Mutations in a minibinder against a Terrabacteria terminase

Target, a terminase from the Terrabacteria group (possibly a single domain): MTPTPPTHLPDDVATIWQEVIDTYGDDSIAGPALDAYCSQVAVERAATRAIQSDGLIVEGPKGEPIPHPALELQRRAQDEIRKWGNQFQPRRRR

Starting binder, 87 residues: MYDALYKVEKKLAKTGGKEARKEIVDVLDQWAESQSELREAMRRNNDDDDDDDDDDDDDDDNIEKLARKNTAINAKFADLVEKYFGS

This is the structural model for those sequences.
């Protein structure tokens, strides 16, 4: 735990930041892309908690079953996680 | 996607569902815009400062500003998700 997360990150984002650094093994990936990645993970987790609280299927405007609105937010956050993660994947072993 | 917000409006009807829906949509738009702006700024900065360096030196400060904005909007969005969807 030698590297420390940027101080402007909220606690939950800072925790995710630390987990990624610990898994990666060093802080060479630290920077704005990692900050954004960890922030998106936090957003995804918030959407996941909402879905777990309400269930996957909720009542739509005409009484029909629809997916939970947070599913769309979760999917978009997962997409951003993938995009940000691609920006800092290491290539130095090659 | 906007269809998926109907439960929010219905759930919040007793507390001002129209205003809450507007707030969520506005934050969603800002969130999407912030992602695009930050990613584009970083792509320019990482792509090639050596070949054509006209927009580079002030971009580091701009990237930091955009990154802080992105962190703030993500935190705001997560709070809204918890507040409006997570009960």
């Amino acid at each position: 735990m030698t590297p420390t997360p940027p101080t402007h990150l909220p606690d939950d984002v800072a925790t995710i930041w630390q987990e990624v650094i610990d898994t990666y093994g060093d802080d060479s990936i630290a920077g704005p892309a990692l900050d954004a990645y960890c922030s998106q993970v936090a957003v995804e987790r918030a959407a996941t908690r909402a879905i777990q609280s309400d269930g996957l299927i909720v009542e739509g405007p005409k009484g029909e079953p629809i997916p939970h609105p947070a599913l769309e937010l979760q999917r978009r956050a997962q997409d951003e996680i993938r995009k940000w993660g691609n920006q800092f994947q290491p290539r130095r072993r090659r | 996607m906007y269809d998926a917000l109907y439960k929010v409006e219905k759930k919040l009807a007793k507390t001002g569902g129209k205003e809450a829906r507007k707030e969520i949509v506005d934050v969603l738009d800002q969130w999407a815009e912030s992602q695009s702006e930050l990613r584009e700024a970083m792509r320019r900065n990482n792509d090639d400062d050596d070949d054509d360096d006209d927009d580079d030196d002030d971009d580091d400060d701009n990237i930091e500003k955009l990154a802080r904005k992105n962190t703030a909007i993500n935190a705001k969005f997560a709070d809204l998700v918890e507040k409006y969807f997570g009960s």

The site was largely helical. Target V43, A46, P69 and L73 formed a nonpolar patch, while Q40, R76, E80 and W84 offered a mix of polar, charged and aromatic surface. All three binder helices touched the target. Structures and binding outcomes alike were predicted by computer, and none was measured.

1. With K7N/R39E/A78Q/G86R, predicted affinity fell far below that of the starting binder. Binder K7 had rested against target V58 and P69, and R39 had formed a salt bridge with target E80. A glutamate facing E80 may have been repelled, but the model could not place this design reliably, and no mutation could be singled out.

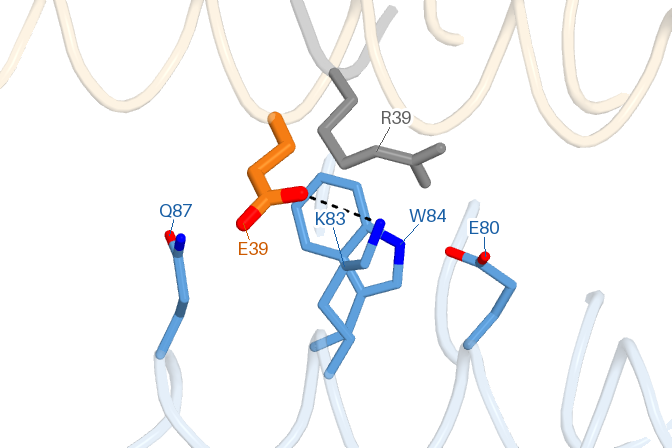
R39E, with the old side chain in gray, the new in orange, and target E80, K83 and W84 in blue. Only one of the repeated predictions is pictured each time, with dashes for its possible hydrogen bonds; the text goes by what most predictions agree on, which may be fewer bonds.

2. V81I raised predicted affinity and became the running best. In binder helix 3, valine had contacted target A46, whereas isoleucine also reached A47 and L73. Its extra carbon probably filled the nonpolar patch more completely.

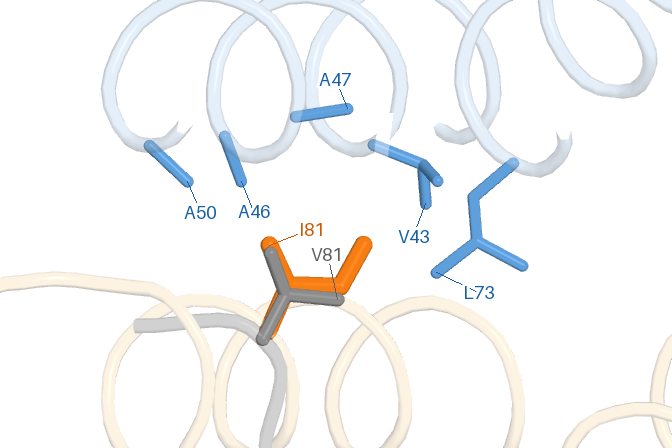
V81I beside target A46, A47 and L73.

3. L28R/A78F/F85W/S87V was far less likely to bind than the running best, by the model. Binder L28 had touched target L73 in the starting complex, A78 lay against target V43, and F85 covered target H68, P69, A70 and L73. Added charge or bulk may have disrupted this mostly nonpolar fit, though no dependable structure emerged to show it.

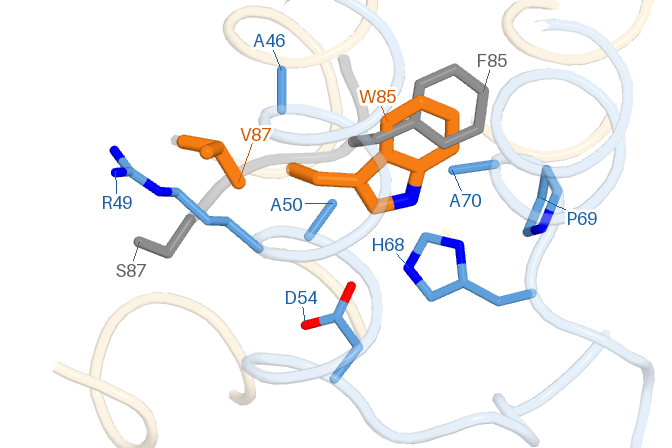
F85W and S87V near target A50, D54, H68 and P69.

4. Q35R/L38F/E82R/G86A lowered predicted affinity sharply. Binder Q35 had hydrogen-bonded to target W84, binder L38 had leaned on the same tryptophan, and binder E82 had paired with target R49. The new binding mode was uncertain, leaving crowding at W84 and repulsion from R49 as possible causes.

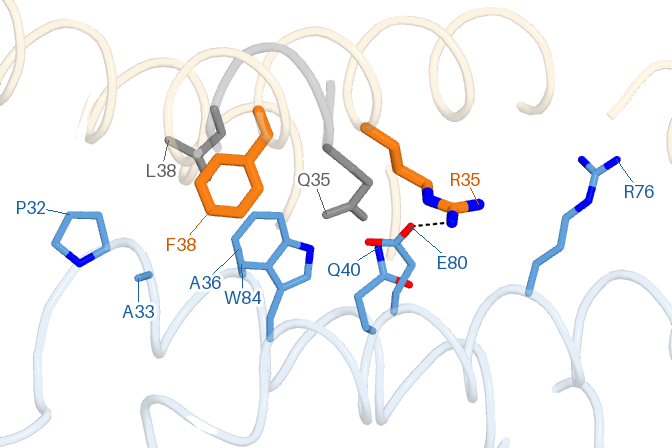
Q35R and L38F near target Q40, E80 and W84.

5. For L5F/L38F/F77Y/I81K, predicted affinity fell steeply. Binder F77 and I81 had together covered target V43, A46, A47 and L73. Burying a lysine charge or tyrosine hydroxyl there would probably be costly, but the mutations came together and gave no trustworthy complex.

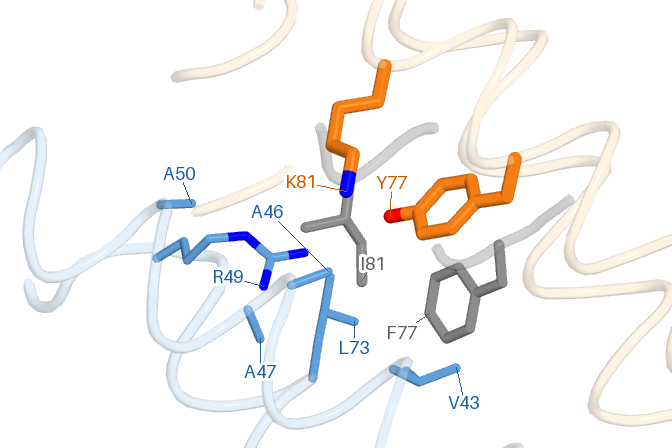
I81K and F77Y laid onto the earlier design's pose, with target V43, A46, A47 and L73.

6. K14D left predicted affinity about level and was not kept. Neither residue at this binder loop position made lasting contact with the target, which probably explained why the charge reversal was tolerated.

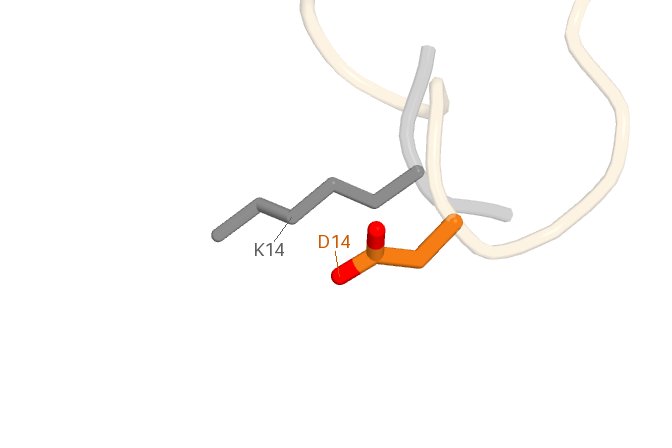
K14D, with no target residue close enough to draw.

7. A32N was about as likely to bind as the running best, by the model, and was set aside. In helix 2, alanine had lacked a steady partner, and asparagine only grazed target R76. The salt bridge from binder K10 to target E59 disappeared at no evident cost.

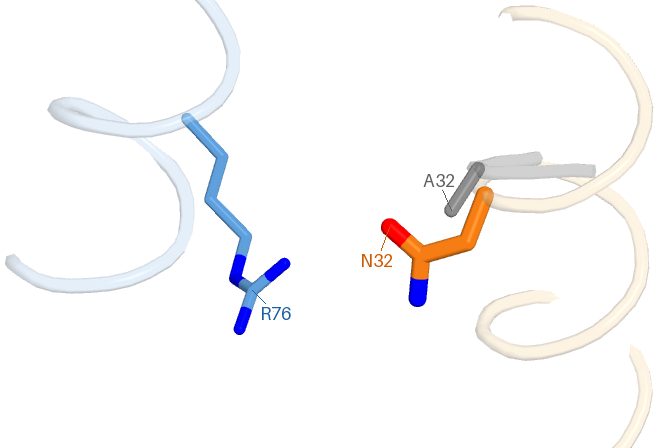
A32N beside target R76.

8. A4G/K10A/Q35L/R39K brought a large fall in predicted affinity. Binder A4 had touched target P69, K10 and R39 had paired with target E59 and E80 respectively, and Q35 had hydrogen-bonded to target W84. Glycine can loosen a helix, and a leucine side chain cannot hydrogen-bond, but without a reliable placement these remained conjectures.

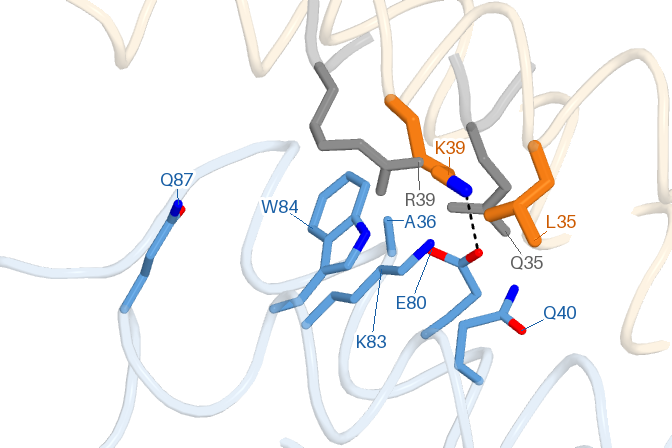
R39K and Q35L near target Q40, E80 and W84.

9. With R68E, predicted affinity hardly moved, and the V81I design remained the running best. In helix 3, glutamate settled against target H8, where arginine had made no steady contact. Binder K10 traded its salt bridge with target E59 for contact with P61, with no apparent net benefit.

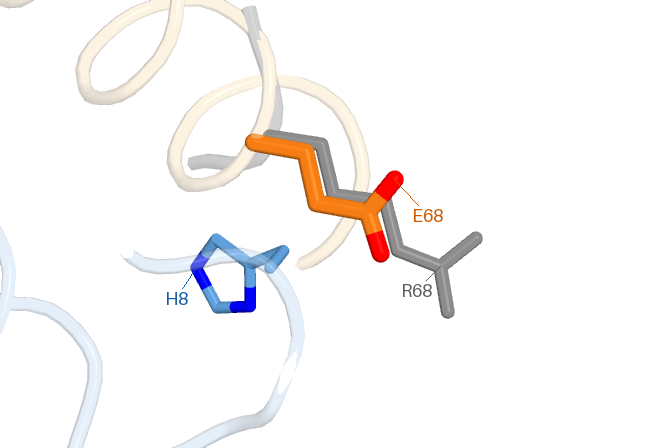
R68E beside target H8.

10. The model made Y2W/V8P/Q35N/M42H much less likely to bind. Binder M42 had nestled among target P32, A33 and W84, a nonpolar setting probably less suited to histidine. Proline could also have distorted helix 1, and the shorter N35 might have missed target W84. The complex was too uncertain to separate these possibilities.

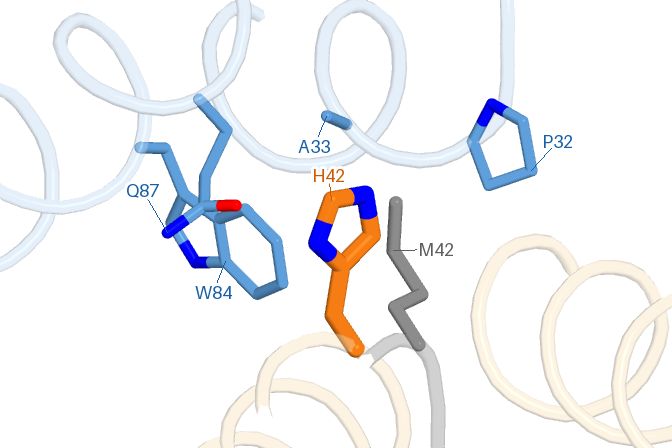
M42H among target P32, A33 and W84.

11. With A32N/D49E/N74S/G86V, predicted affinity rose, and all four mutations joined V81I in the running best. Binder N32 now hydrogen-bonded to target R76, and V86 pressed against target A50, which glycine had only brushed. Binder S74 gave up contact with target V43 but retained S39 and the hydrogen bond to Q40, which also gained bonds from binder Q35 and N70. Binder loop position 49 had no steady partner before or after. Since A32N alone had been neutral, the gain probably needed at least one of the other mutations.

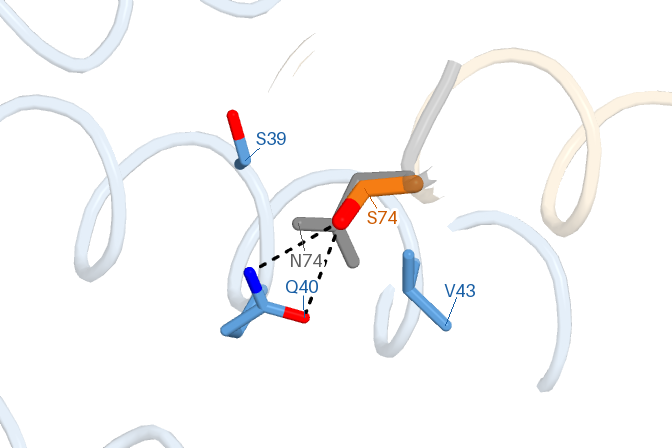
N74S beside target S39, Q40 and V43.

12. K7A/K11R was more likely to bind, by the model, and became the running best. In helix 1, K7 had lain against target I66 and P69, whereas A7 met target P61. Binder K11 had skimmed target D54, and R11 held no lasting contact. These contacts did not clearly explain the gain.

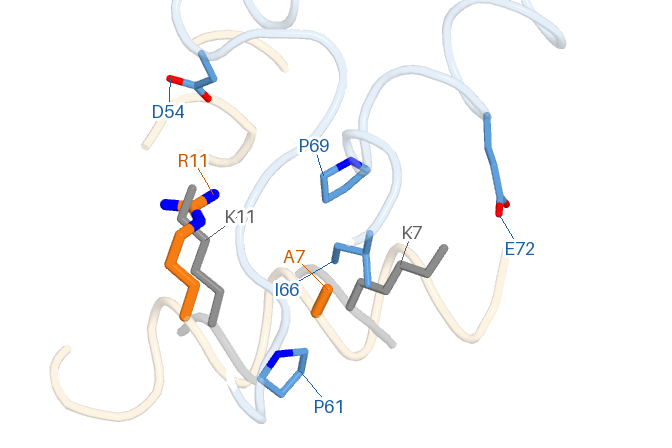
K7A and K11R with target D54, P61, I66 and P69.

13. I24F/D61A reduced predicted affinity. Neither binder position had engaged the target, and afterward F24 only grazed target L73. Elsewhere, binder W31 shifted its packing from target Q40 to V43, M1 left target L73, and F85 lost its backbone hydrogen bond to target H68. These losses may have outweighed the gains, including a salt bridge from binder R11 to target D54.

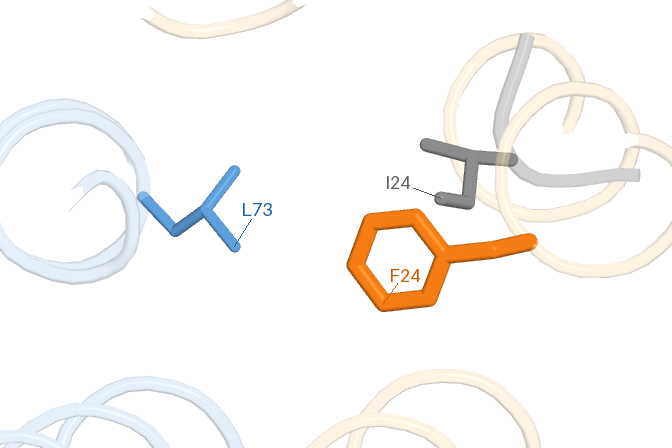
I24F near target L73.

14. With A4K alone, predicted affinity fell. In helix 1, alanine had fitted against target P69 and E72, while lysine formed a salt bridge with E72 but lost P69. Binder K10 and R11 also gained salt bridges, to target E59 and D54. The small residue's close fit was apparently worth more than the added charge pairs.

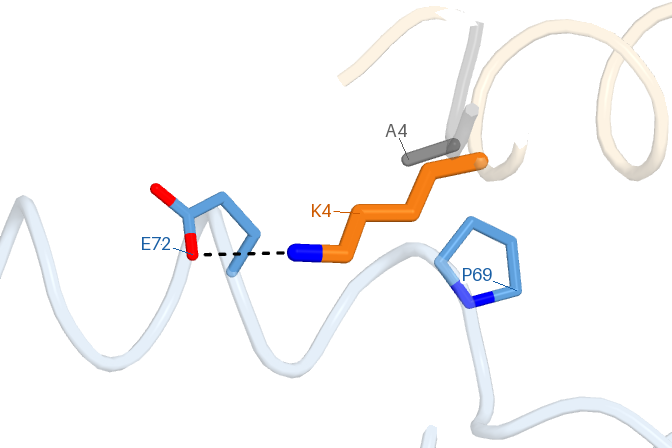
A4K beside target P69 and E72.

15. A4K/R68E was less likely to bind than the running best, by the model. Binder K4 again lost target P69 and paired with E72, this time also lying near the positive R75. Binder position 68 touched target H8 with either residue. The earlier single mutations pointed to A4K as the likelier cause.

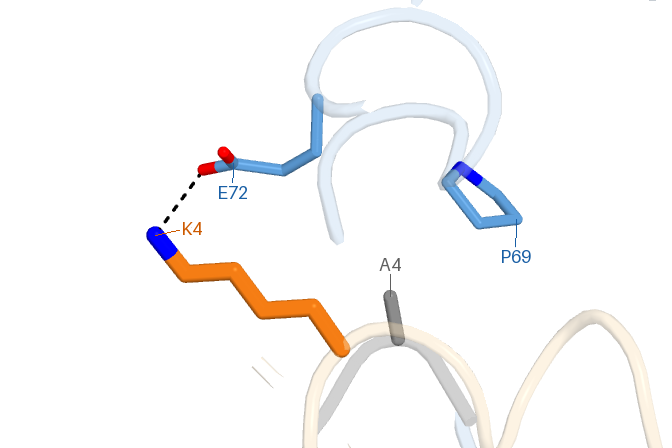
A4K with target P69 and E72.

16. N32A/Q35K/R68T/N70V lowered predicted affinity. Binder A32 lost the hydrogen bond to target R76, and K35 exchanged bonds to target Q40 and W84 for a salt bridge with E80. Binder V70 touched target A36 instead of bonding to Q40, while T68 still met target H8. The new contacts probably failed to replace the polar network, although binder W31 also drew away from target A77 and E80.

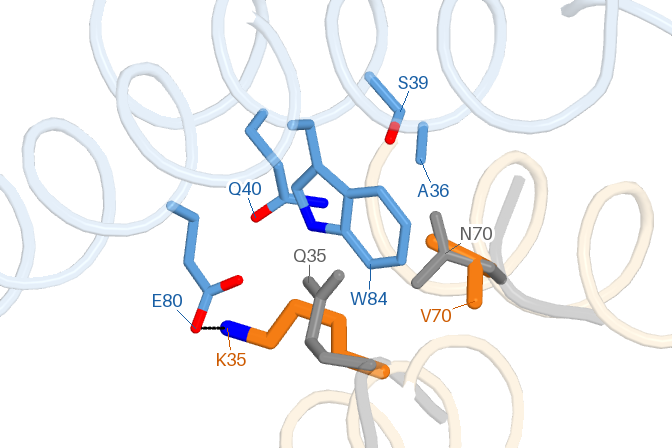
Q35K and N70V near target A36, Q40, E80 and W84.

17. With N32Y/F77Q, predicted affinity dropped far below the running best. Binder Y32 merely brushed target R76, losing the hydrogen bond, and Q77 kept target V43 but lost L73. Binder W31 and Q35 also lost their bonds to target Q40. Replacing an aromatic ring with an amide on the nonpolar patch was a plausible cause, but neither mutation was tried alone.

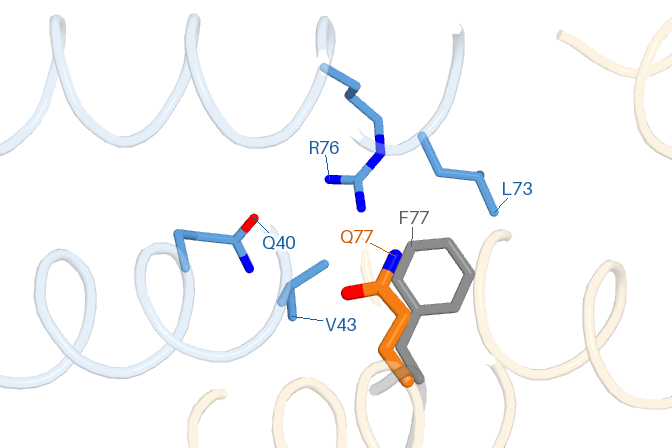
F77Q among target Q40, V43, L73 and R76.

Design 12 was the best overall, carrying K7A/K11R/A32N/D49E/N74S/V81I/G86V. Its interface was modelled with confidence, and its predicted affinity was far above that of the starting binder.

Final binder: MYDALYAVEKRLAKTGGKEARKEIVDVLDQWNESQSELREAMRRNNDDEDDDDDDDDDDDDNIEKLARKNTAISAKFADLIEKYFVS

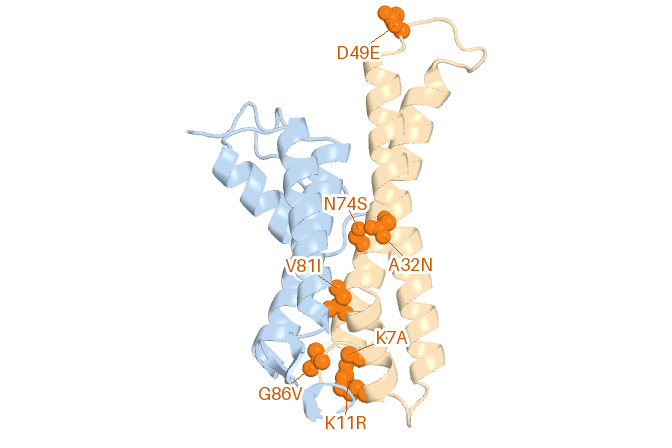
The final complex, with the target in pale blue, the binder in pale orange and side chains that differ from the start as orange spheres.

The predictions favored hydrophobic cover for target V43, A46, A47, P69 and L73, supplied by binder F77, I81 and F85. Isoleucine at 81 was the only gain traced to a single mutation. At binder position 4, a small alanine against target P69 was preferred to lysine.

The favored design also surrounded target Q40 with hydrogen bonds from binder W31, Q35, N70 and S74, and bonded N32 to target R76. Nonpolar binder L38 and M42 lay against target W84, while binder R39 and E82 complemented the charges of target E80 and R49. Support for these positions came from modelled contacts and combined mutations, so their individual worth remained uncertain.

The predictions went against designs that put polar or charged residues on the nonpolar patch, reversed binder R39 or E82, or replaced binder Q35, though always alongside other mutations. New salt bridges did not rescue designs that gave up close packing or hydrogen bonds.